The target is the PDZ domain of human Rhophilin-1: PVHLTRGEGGFGLTLRGDSPVLIAAVIPGSQAAAAGLKEGDYIVSVNGQPCRWWRHAEVVTELKAAGEAGASLQVVSLLP

The starting nanobody, numbered sequentially along its chain, is: EVQLVESGGRLVRTGGSLRLSCAASGRTSSIDLQGWFRQAPGKEREVVAAIWVSGGSAWHADFVKGRFTISRDNAKNTVYLQMNSLKPEDTAVYYCAADSLRGYRPPHDYWGQGTQVTVSS

Backbone model:
């Protein structure tokens, strides 16, 4: 798992798709970049909750609700 | 290949209870996640609950929270959905699902054939 702390302007991620949601972009210098997240990673867990089948808005809502405590994410990368 | 077989769907009265089962067979060692979906007539299929195969952490959709509980019997590769306080709006075909989230390939879903749950007033 990767733990992200919400900074000014969010986590530094752009999201795309649903079931699963994937990372469309990682803003350079952001918390997401520092945590090693990559464009194309699928998000499969948010704070331990299996989100493989969540819709886009559900993932966004959960990340926004994380607040200052941050969020722990699990991702699946397709690249070997 | 993984096969999923649901059972337990039937007619029940409002306020009643029902337990659904989903037995997995085949190459089950690759499955990381199991869950339940439902599809009511004229509506899109929607996720009801999911559970990690390892560790057993579970999630339930808000519209069933407190009424439905997903669980898993690891020895039998079987996932359950305990449904309590059933309402007519819970009437749907319930589908078992499983997913492989590891390896060098995209997540891959497996689906059962569905089991009908009907809740009468």
């Amino acid at each position: 798992p990767v733990h992200l702390t919400r900074g000014e302007g969010g986590f530094g991620l752009t999201l795309r798709g649903d079931s699963p949601v994937l990372i469309a972009a990682v803003i350079p210098g952001s918390q997401a970049a520092a945590a090693g997240l990559k464009e194309g990673d699928y998000i499969v867990s948010v704070n331990g909750q299996p989100c493989r089948w969540w819709r886009h808005a559900e993932v966004v809502t959960e990340l926004k609700a994380a607040g200052e405590a941050g969020a722990s994410l699990q991702v699946v990368s397709l690249l070997p | 290949e993984v096969q999923l077989v649901e059972s337990g769907g039937r007619l029940v009265r409002t306020g009643g209870s029902l337990r659904l089962s989903c037995a997995a067979s085949g190459r089950t060692s690759s499955i990381d996640l199991q869950g339940w979906f439902r599809q009511a007539p004229g509506k899109e299929r929607e996720v009801v609950a999911a559970i990690w195969v390892s560790g057993g952490s579970a999630w339930h959709a808000d519209f069933v929270k407190g009424r439905f509980t997903i669980s898993r019997d690891n020895a039998k590769n079987t996932v359950y959905l305990q449904m309590n306080s059933l309402k007519p709006e819970d009437t749907a075909v319930y589908y078992c699902a499983a997913d492989s989230l590891r390896g060098y390939r995209p997540p891959h879903d497996y689906w059962g054939q569905g089991t009908q749950v009907t809740v009468s007033s």

All structures and outcomes here are model predictions, not experimental results.

## Trial 1: positions 52, 59 and 101

Carrying W52->V and W59->F in CDR2 and L101->V in CDR3, the binder is predicted to interact far more weakly than the starting design, our initial reference. Originally, the two tryptophans cover the target's surface around P50, while L101 lies against its V44 and R52. The variant has no reliable pose, and the loss cannot be assigned to any one substitution.

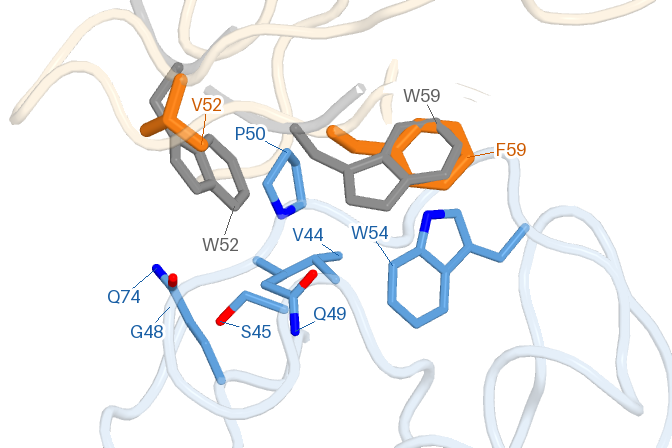
W52->V and W59->F near target V44, P50 and W54, with old side chains gray, new ones orange and target residues blue. The close-ups each come from a single predicted structure, whose polar contacts are dashed; the discussion ignores those that don't recur across predictions.

## Trial 2: positions 50 and 52

The binder with A50->L and W52->F, both in CDR2, is predicted to underperform the reference by a wide margin. The small A50 sits against target P50 and W53, so leucine may crowd that spot. With two substitutions and no dependable pose, this remains a guess.

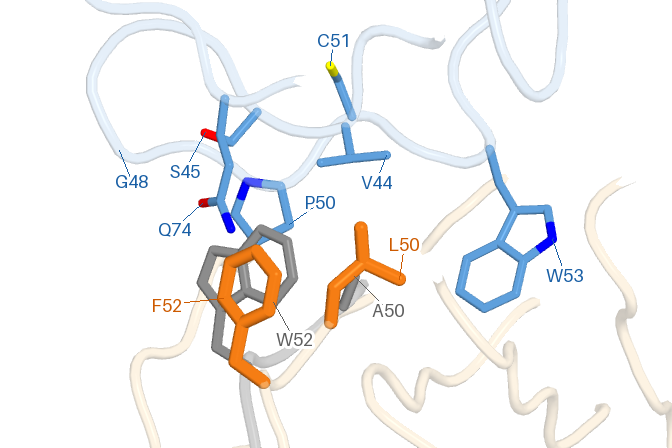
A50->L and W52->F beside target V44, P50 and W53.

## Trial 3: position 104

Here the binder carries Y104->F in CDR3 and roughly matches the reference in predicted binding. Tyrosine rests on target P80, whereas phenylalanine only grazes target L78. Neither the hydroxyl nor the P80 contact seems to contribute much, and the substitution is not kept.

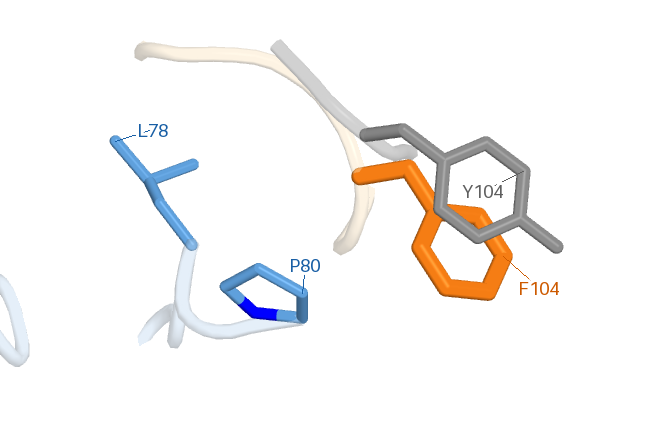
Y104->F with target L78 and P80.

## Trial 4: position 109

With D109->Y in CDR3, the modelled interaction is weaker than the reference's. Aspartate forms a salt bridge to target R52 and a hydrogen bond to target W53. Tyrosine trades both for packing against R52, which apparently does not replace a well-placed carboxylate.

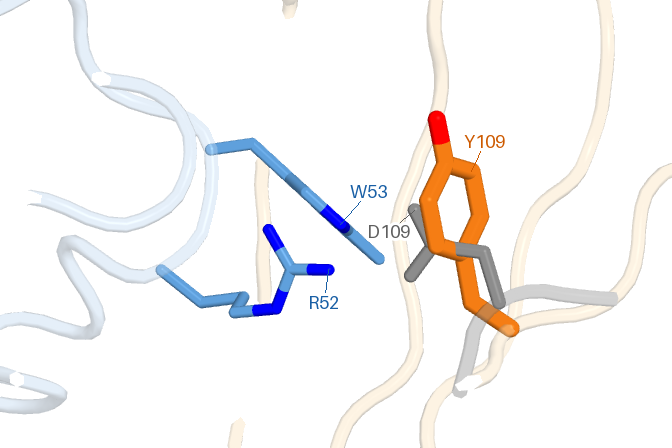
D109->Y beside target R52 and W53.

## Trial 5: positions 52, 57 and 99

The binder with W52->D and S57->N in CDR2 and D99->A in CDR3 is predicted to bind about as well as the reference, which stays. D52 merely brushes target P50, position 57 remains peripheral, and A99 exchanges a salt bridge to target R52 for packing on target W53. Binder R105 and P107 gain hydrogen bonds, so gains may offset losses, or the lost contacts may be worth little.

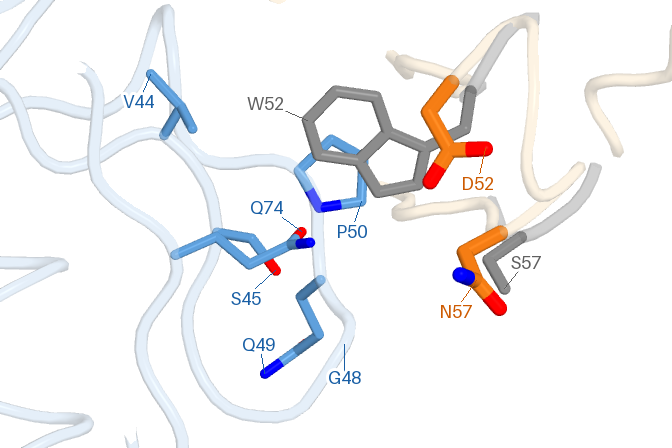
W52->D and S57->N near target G48, Q49 and P50.

## Trial 6: position 33

This variant carries L33->D in CDR1 and falls far below the reference in predicted binding. Leucine nestles among target P50, R52 and W53, while aspartate yields no trustworthy pose. Despite the nearby arginine, burying a charge in place of that nonpolar contact is probably costly.

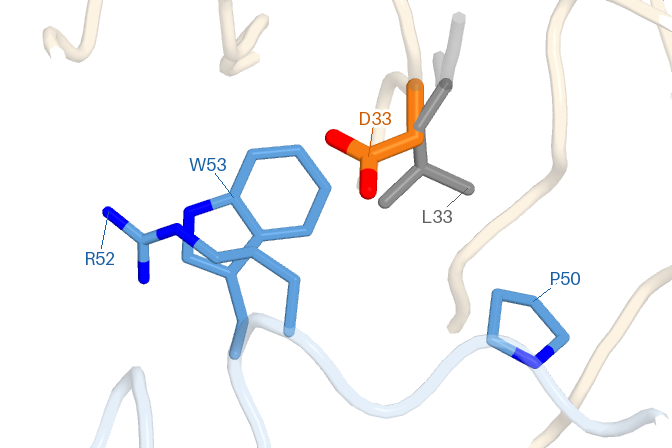
L33->D among target P50, R52 and W53.

## Trial 7: positions 35 and 105

Carrying G35->A in CDR1 and R105->L in CDR3, the binder has a computed affinity similar to the reference's. Both positions go from glancing contact to packing, A35 against target W53 and L105 against target L22, Y42 and L78. However, binder A97 loses its packing on W53, so contacts may simply be redistributed. Neither substitution is kept.

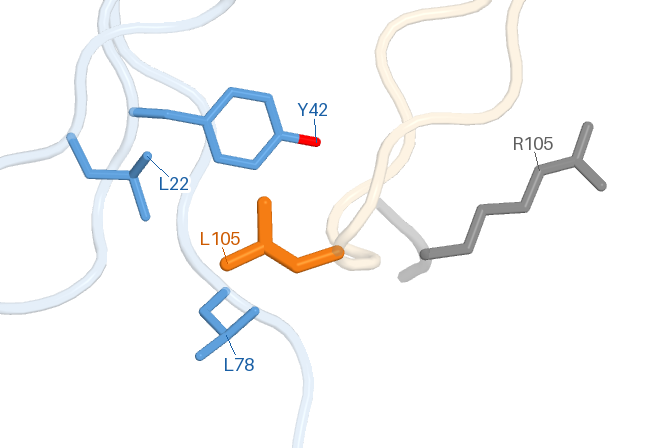
R105->L near target L22, Y42 and L78, with the old binder overlaid on the new pose.

## Trial 8: positions 59 and 97

The binder with W59->Y in CDR2 and A97->Y in CDR3 is expected to bind far worse than the reference. W59 normally covers target Q49, P50 and W54, and A97 abuts target W53. Tyrosine may be too bulky for the alanine's space, but no credible pose emerges and either substitution could be responsible.

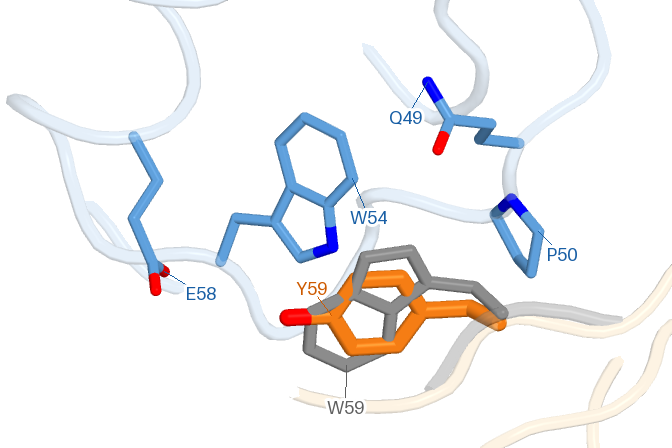
W59->Y near target Q49, P50 and W54, with the variant overlaid on the earlier pose.

## Trial 9: position 35

Here the binder carries G35->E in CDR1, and predicted binding drops far below the reference's. Glycine just touches target W53, and the glutamate variant cannot be placed with confidence. Since alanine is tolerated in trial 7, the likely problem is greater bulk or charge beside the indole ring.

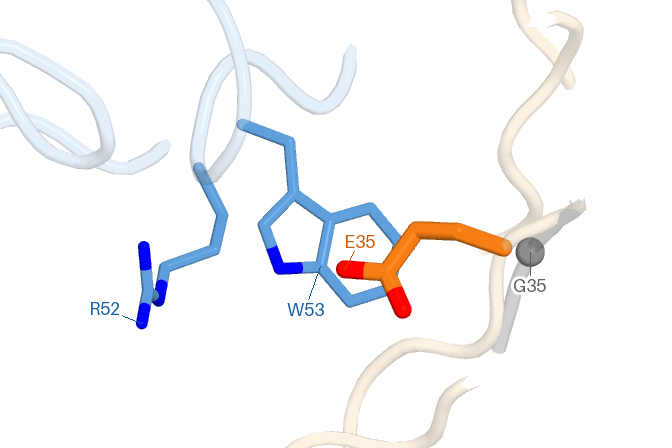
G35->E near target R52 and W53, with the variant overlaid on the earlier pose.

## Trial 10: positions 104 and 108

With Y104->G and H108->T in CDR3, the modelled interaction about equals the reference's. Glycine gives up packing on target P80 but makes a backbone-to-backbone hydrogen bond with target S77, plausibly an even trade. Position 108 has no consistent contact either way. The starting design remains the reference.

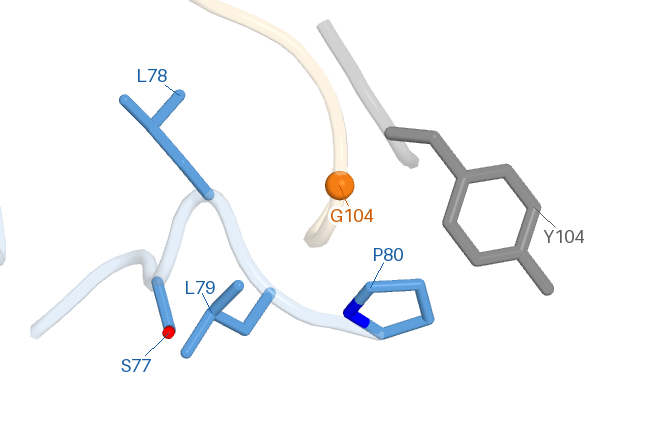
Y104->G alongside target S77, L78, L79 and P80.

## Trial 11: positions 99, 104 and 106

The binder with D99->A, Y104->G and P106->L, all in CDR3, is predicted to outbind the reference and replaces it. A99 drops the salt bridge to target R52 and packs against target W53, while G104 again bonds to the backbone of target S77. L106 retains the contact with target L78, and binder P107 reaches target P20. Glycine and the loss of proline may let the loop settle better, although no trial isolates any of these substitutions.

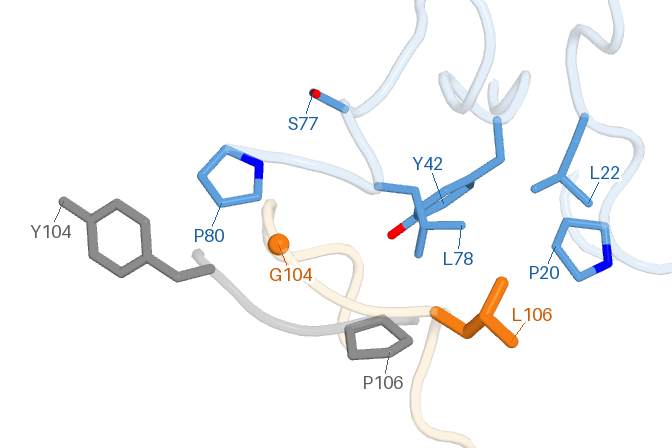
Y104->G and P106->L near target Y42, S77, L78 and P80.

## Trial 12: positions 59 and 104

This variant carries W59->L in CDR2 and G104->V in CDR3 and underperforms the new reference in predicted binding. Leucine still covers target P50 and W54 and adds neighbouring contacts. Valine meets target L79 but loses the hydrogen bond to target S77, and binder P107 slips off target P20 and R52. Disturbed CDR3 contacts could explain the decline, though position 59 may contribute.

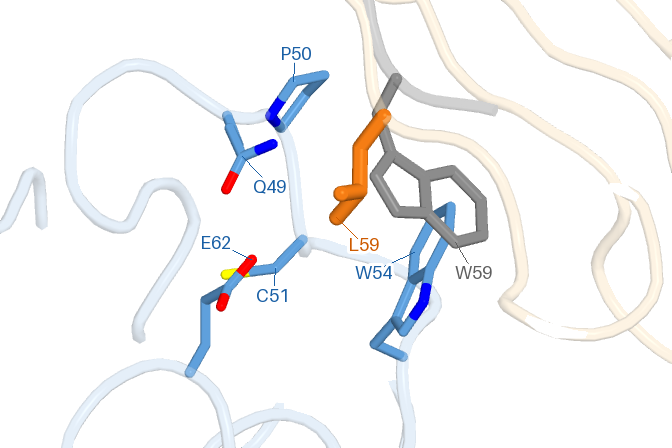
W59->L beside target Q49, P50, C51 and W54.

## Trial 13: positions 103 and 104

Carrying G103->L and G104->D in CDR3, the binder forms a weaker predicted interaction than the reference. Position 103 still skims target V76 and S77, and D104 preserves the backbone hydrogen bond. Only the packing of binder L101 on target R52 disappears, so the contacts do not clearly explain the result.

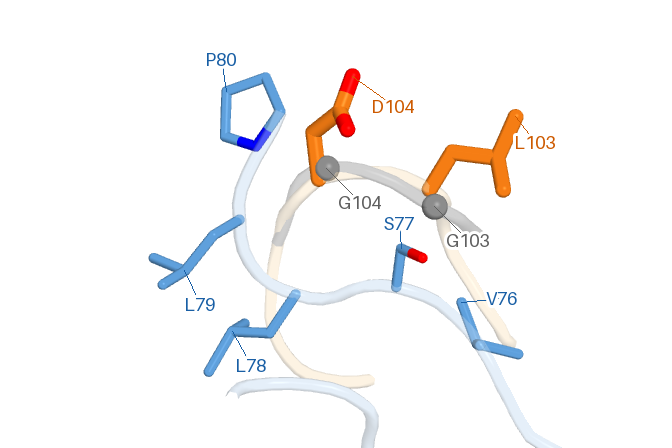
G103->L and G104->D alongside target V76, S77 and L78.

## Trial 14: position 52

The binder with W52->T in CDR2 is predicted to outbind the reference and is carried forward. Tryptophan contacts target V44, S45 and P50 and hydrogen-bonds to the backbone of target G48, whereas threonine keeps only the P50 contact. Fewer contacts do not explain a gain, but perhaps the large ring fits this design only with some strain.

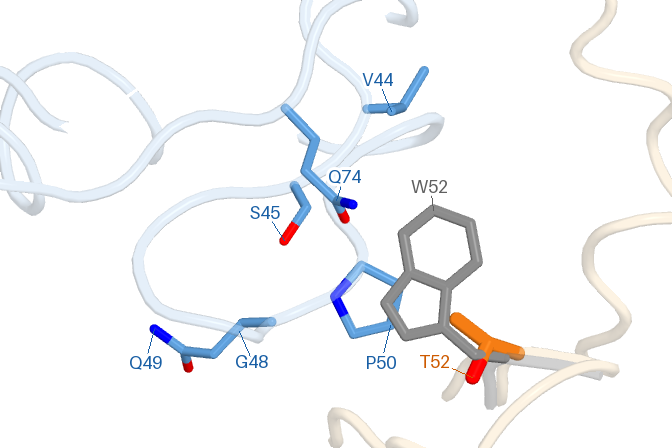
W52->T near target V44, S45, G48 and P50.

## Trial 15: positions 99 and 104

Here the binder carries A99->E and G104->Y in CDR3 and trails far behind the reference in predicted binding. Glutamate makes a salt bridge to target R52 but abandons target W53, and tyrosine loses the backbone bond to target S77. Binder L101 also shifts from target V44 and R52 to target Y42. The new charge pair apparently cannot pay for these combined changes.

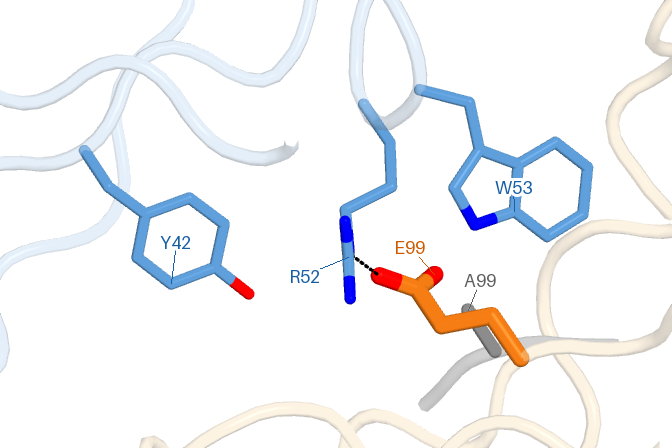
A99->E beside target Y42, R52 and W53.

## Trial 16: positions 101 and 103

With L101->Y and G103->R in CDR3, the modelled interaction is stronger than the reference's, and both substitutions are kept. Tyrosine preserves the packing on target V44 and R52 and extends to target V76. Arginine, like glycine, only grazes target V76 and S77. The ring's longer reach is a plausible cause, but the two substitutions are not tested separately.

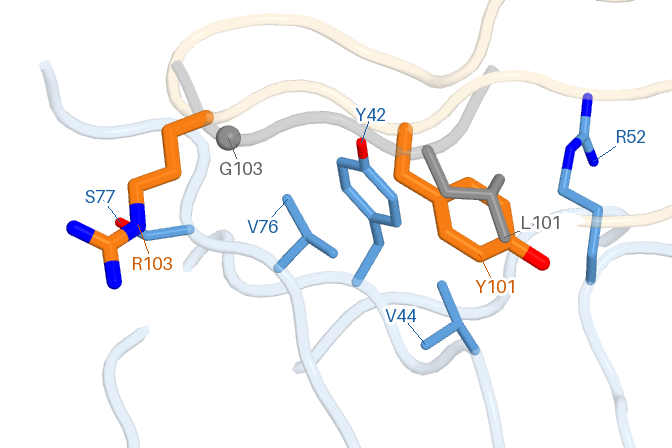
L101->Y and G103->R near target V44, R52, V76 and S77.

## What the target wants

The best design overall comes from trial 16 and is predicted to bind far better than the start. It combines W52->T, D99->A, L101->Y, G103->R, Y104->G and P106->L: EVQLVESGGRLVRTGGSLRLSCAASGRTSSIDLQGWFRQAPGKEREVVAAITVSGGSAWHADFVKGRFTISRDNAKNTVYLQMNSLKPEDTAVYYCAAASYRRGRLPHDYWGQGTQVTVSS

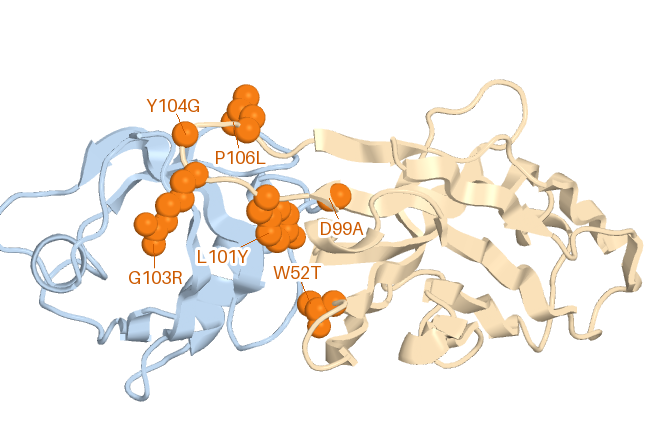
The final complex, with the target pale blue, the binder pale orange and side chains that differ from the start as orange spheres.

The predictions favor a nonpolar pocket around target W53, built from binder L33, framework F37 and V47, and small alanines at 50, 97 and 99. They also favor keeping binder D109, whose carboxylate engages target R52 and W53. In CDR2, threonine is preferred to tryptophan at 52, while W59 covers target P50 and W54.

In CDR3, the favored combination has an aromatic Y101 spanning target V44, R52 and V76, a glycine at 104 bonding to the backbone of target S77, and nonpolar L106 and P107 around target Y42.

The predictions argue most clearly against acidic residues at binder positions 33 and 35 and against trading D109 for tyrosine. Bulk at 50 or 97, glutamate at 99 and replacing G104 also look unfavorable, although that evidence comes only from combined substitutions.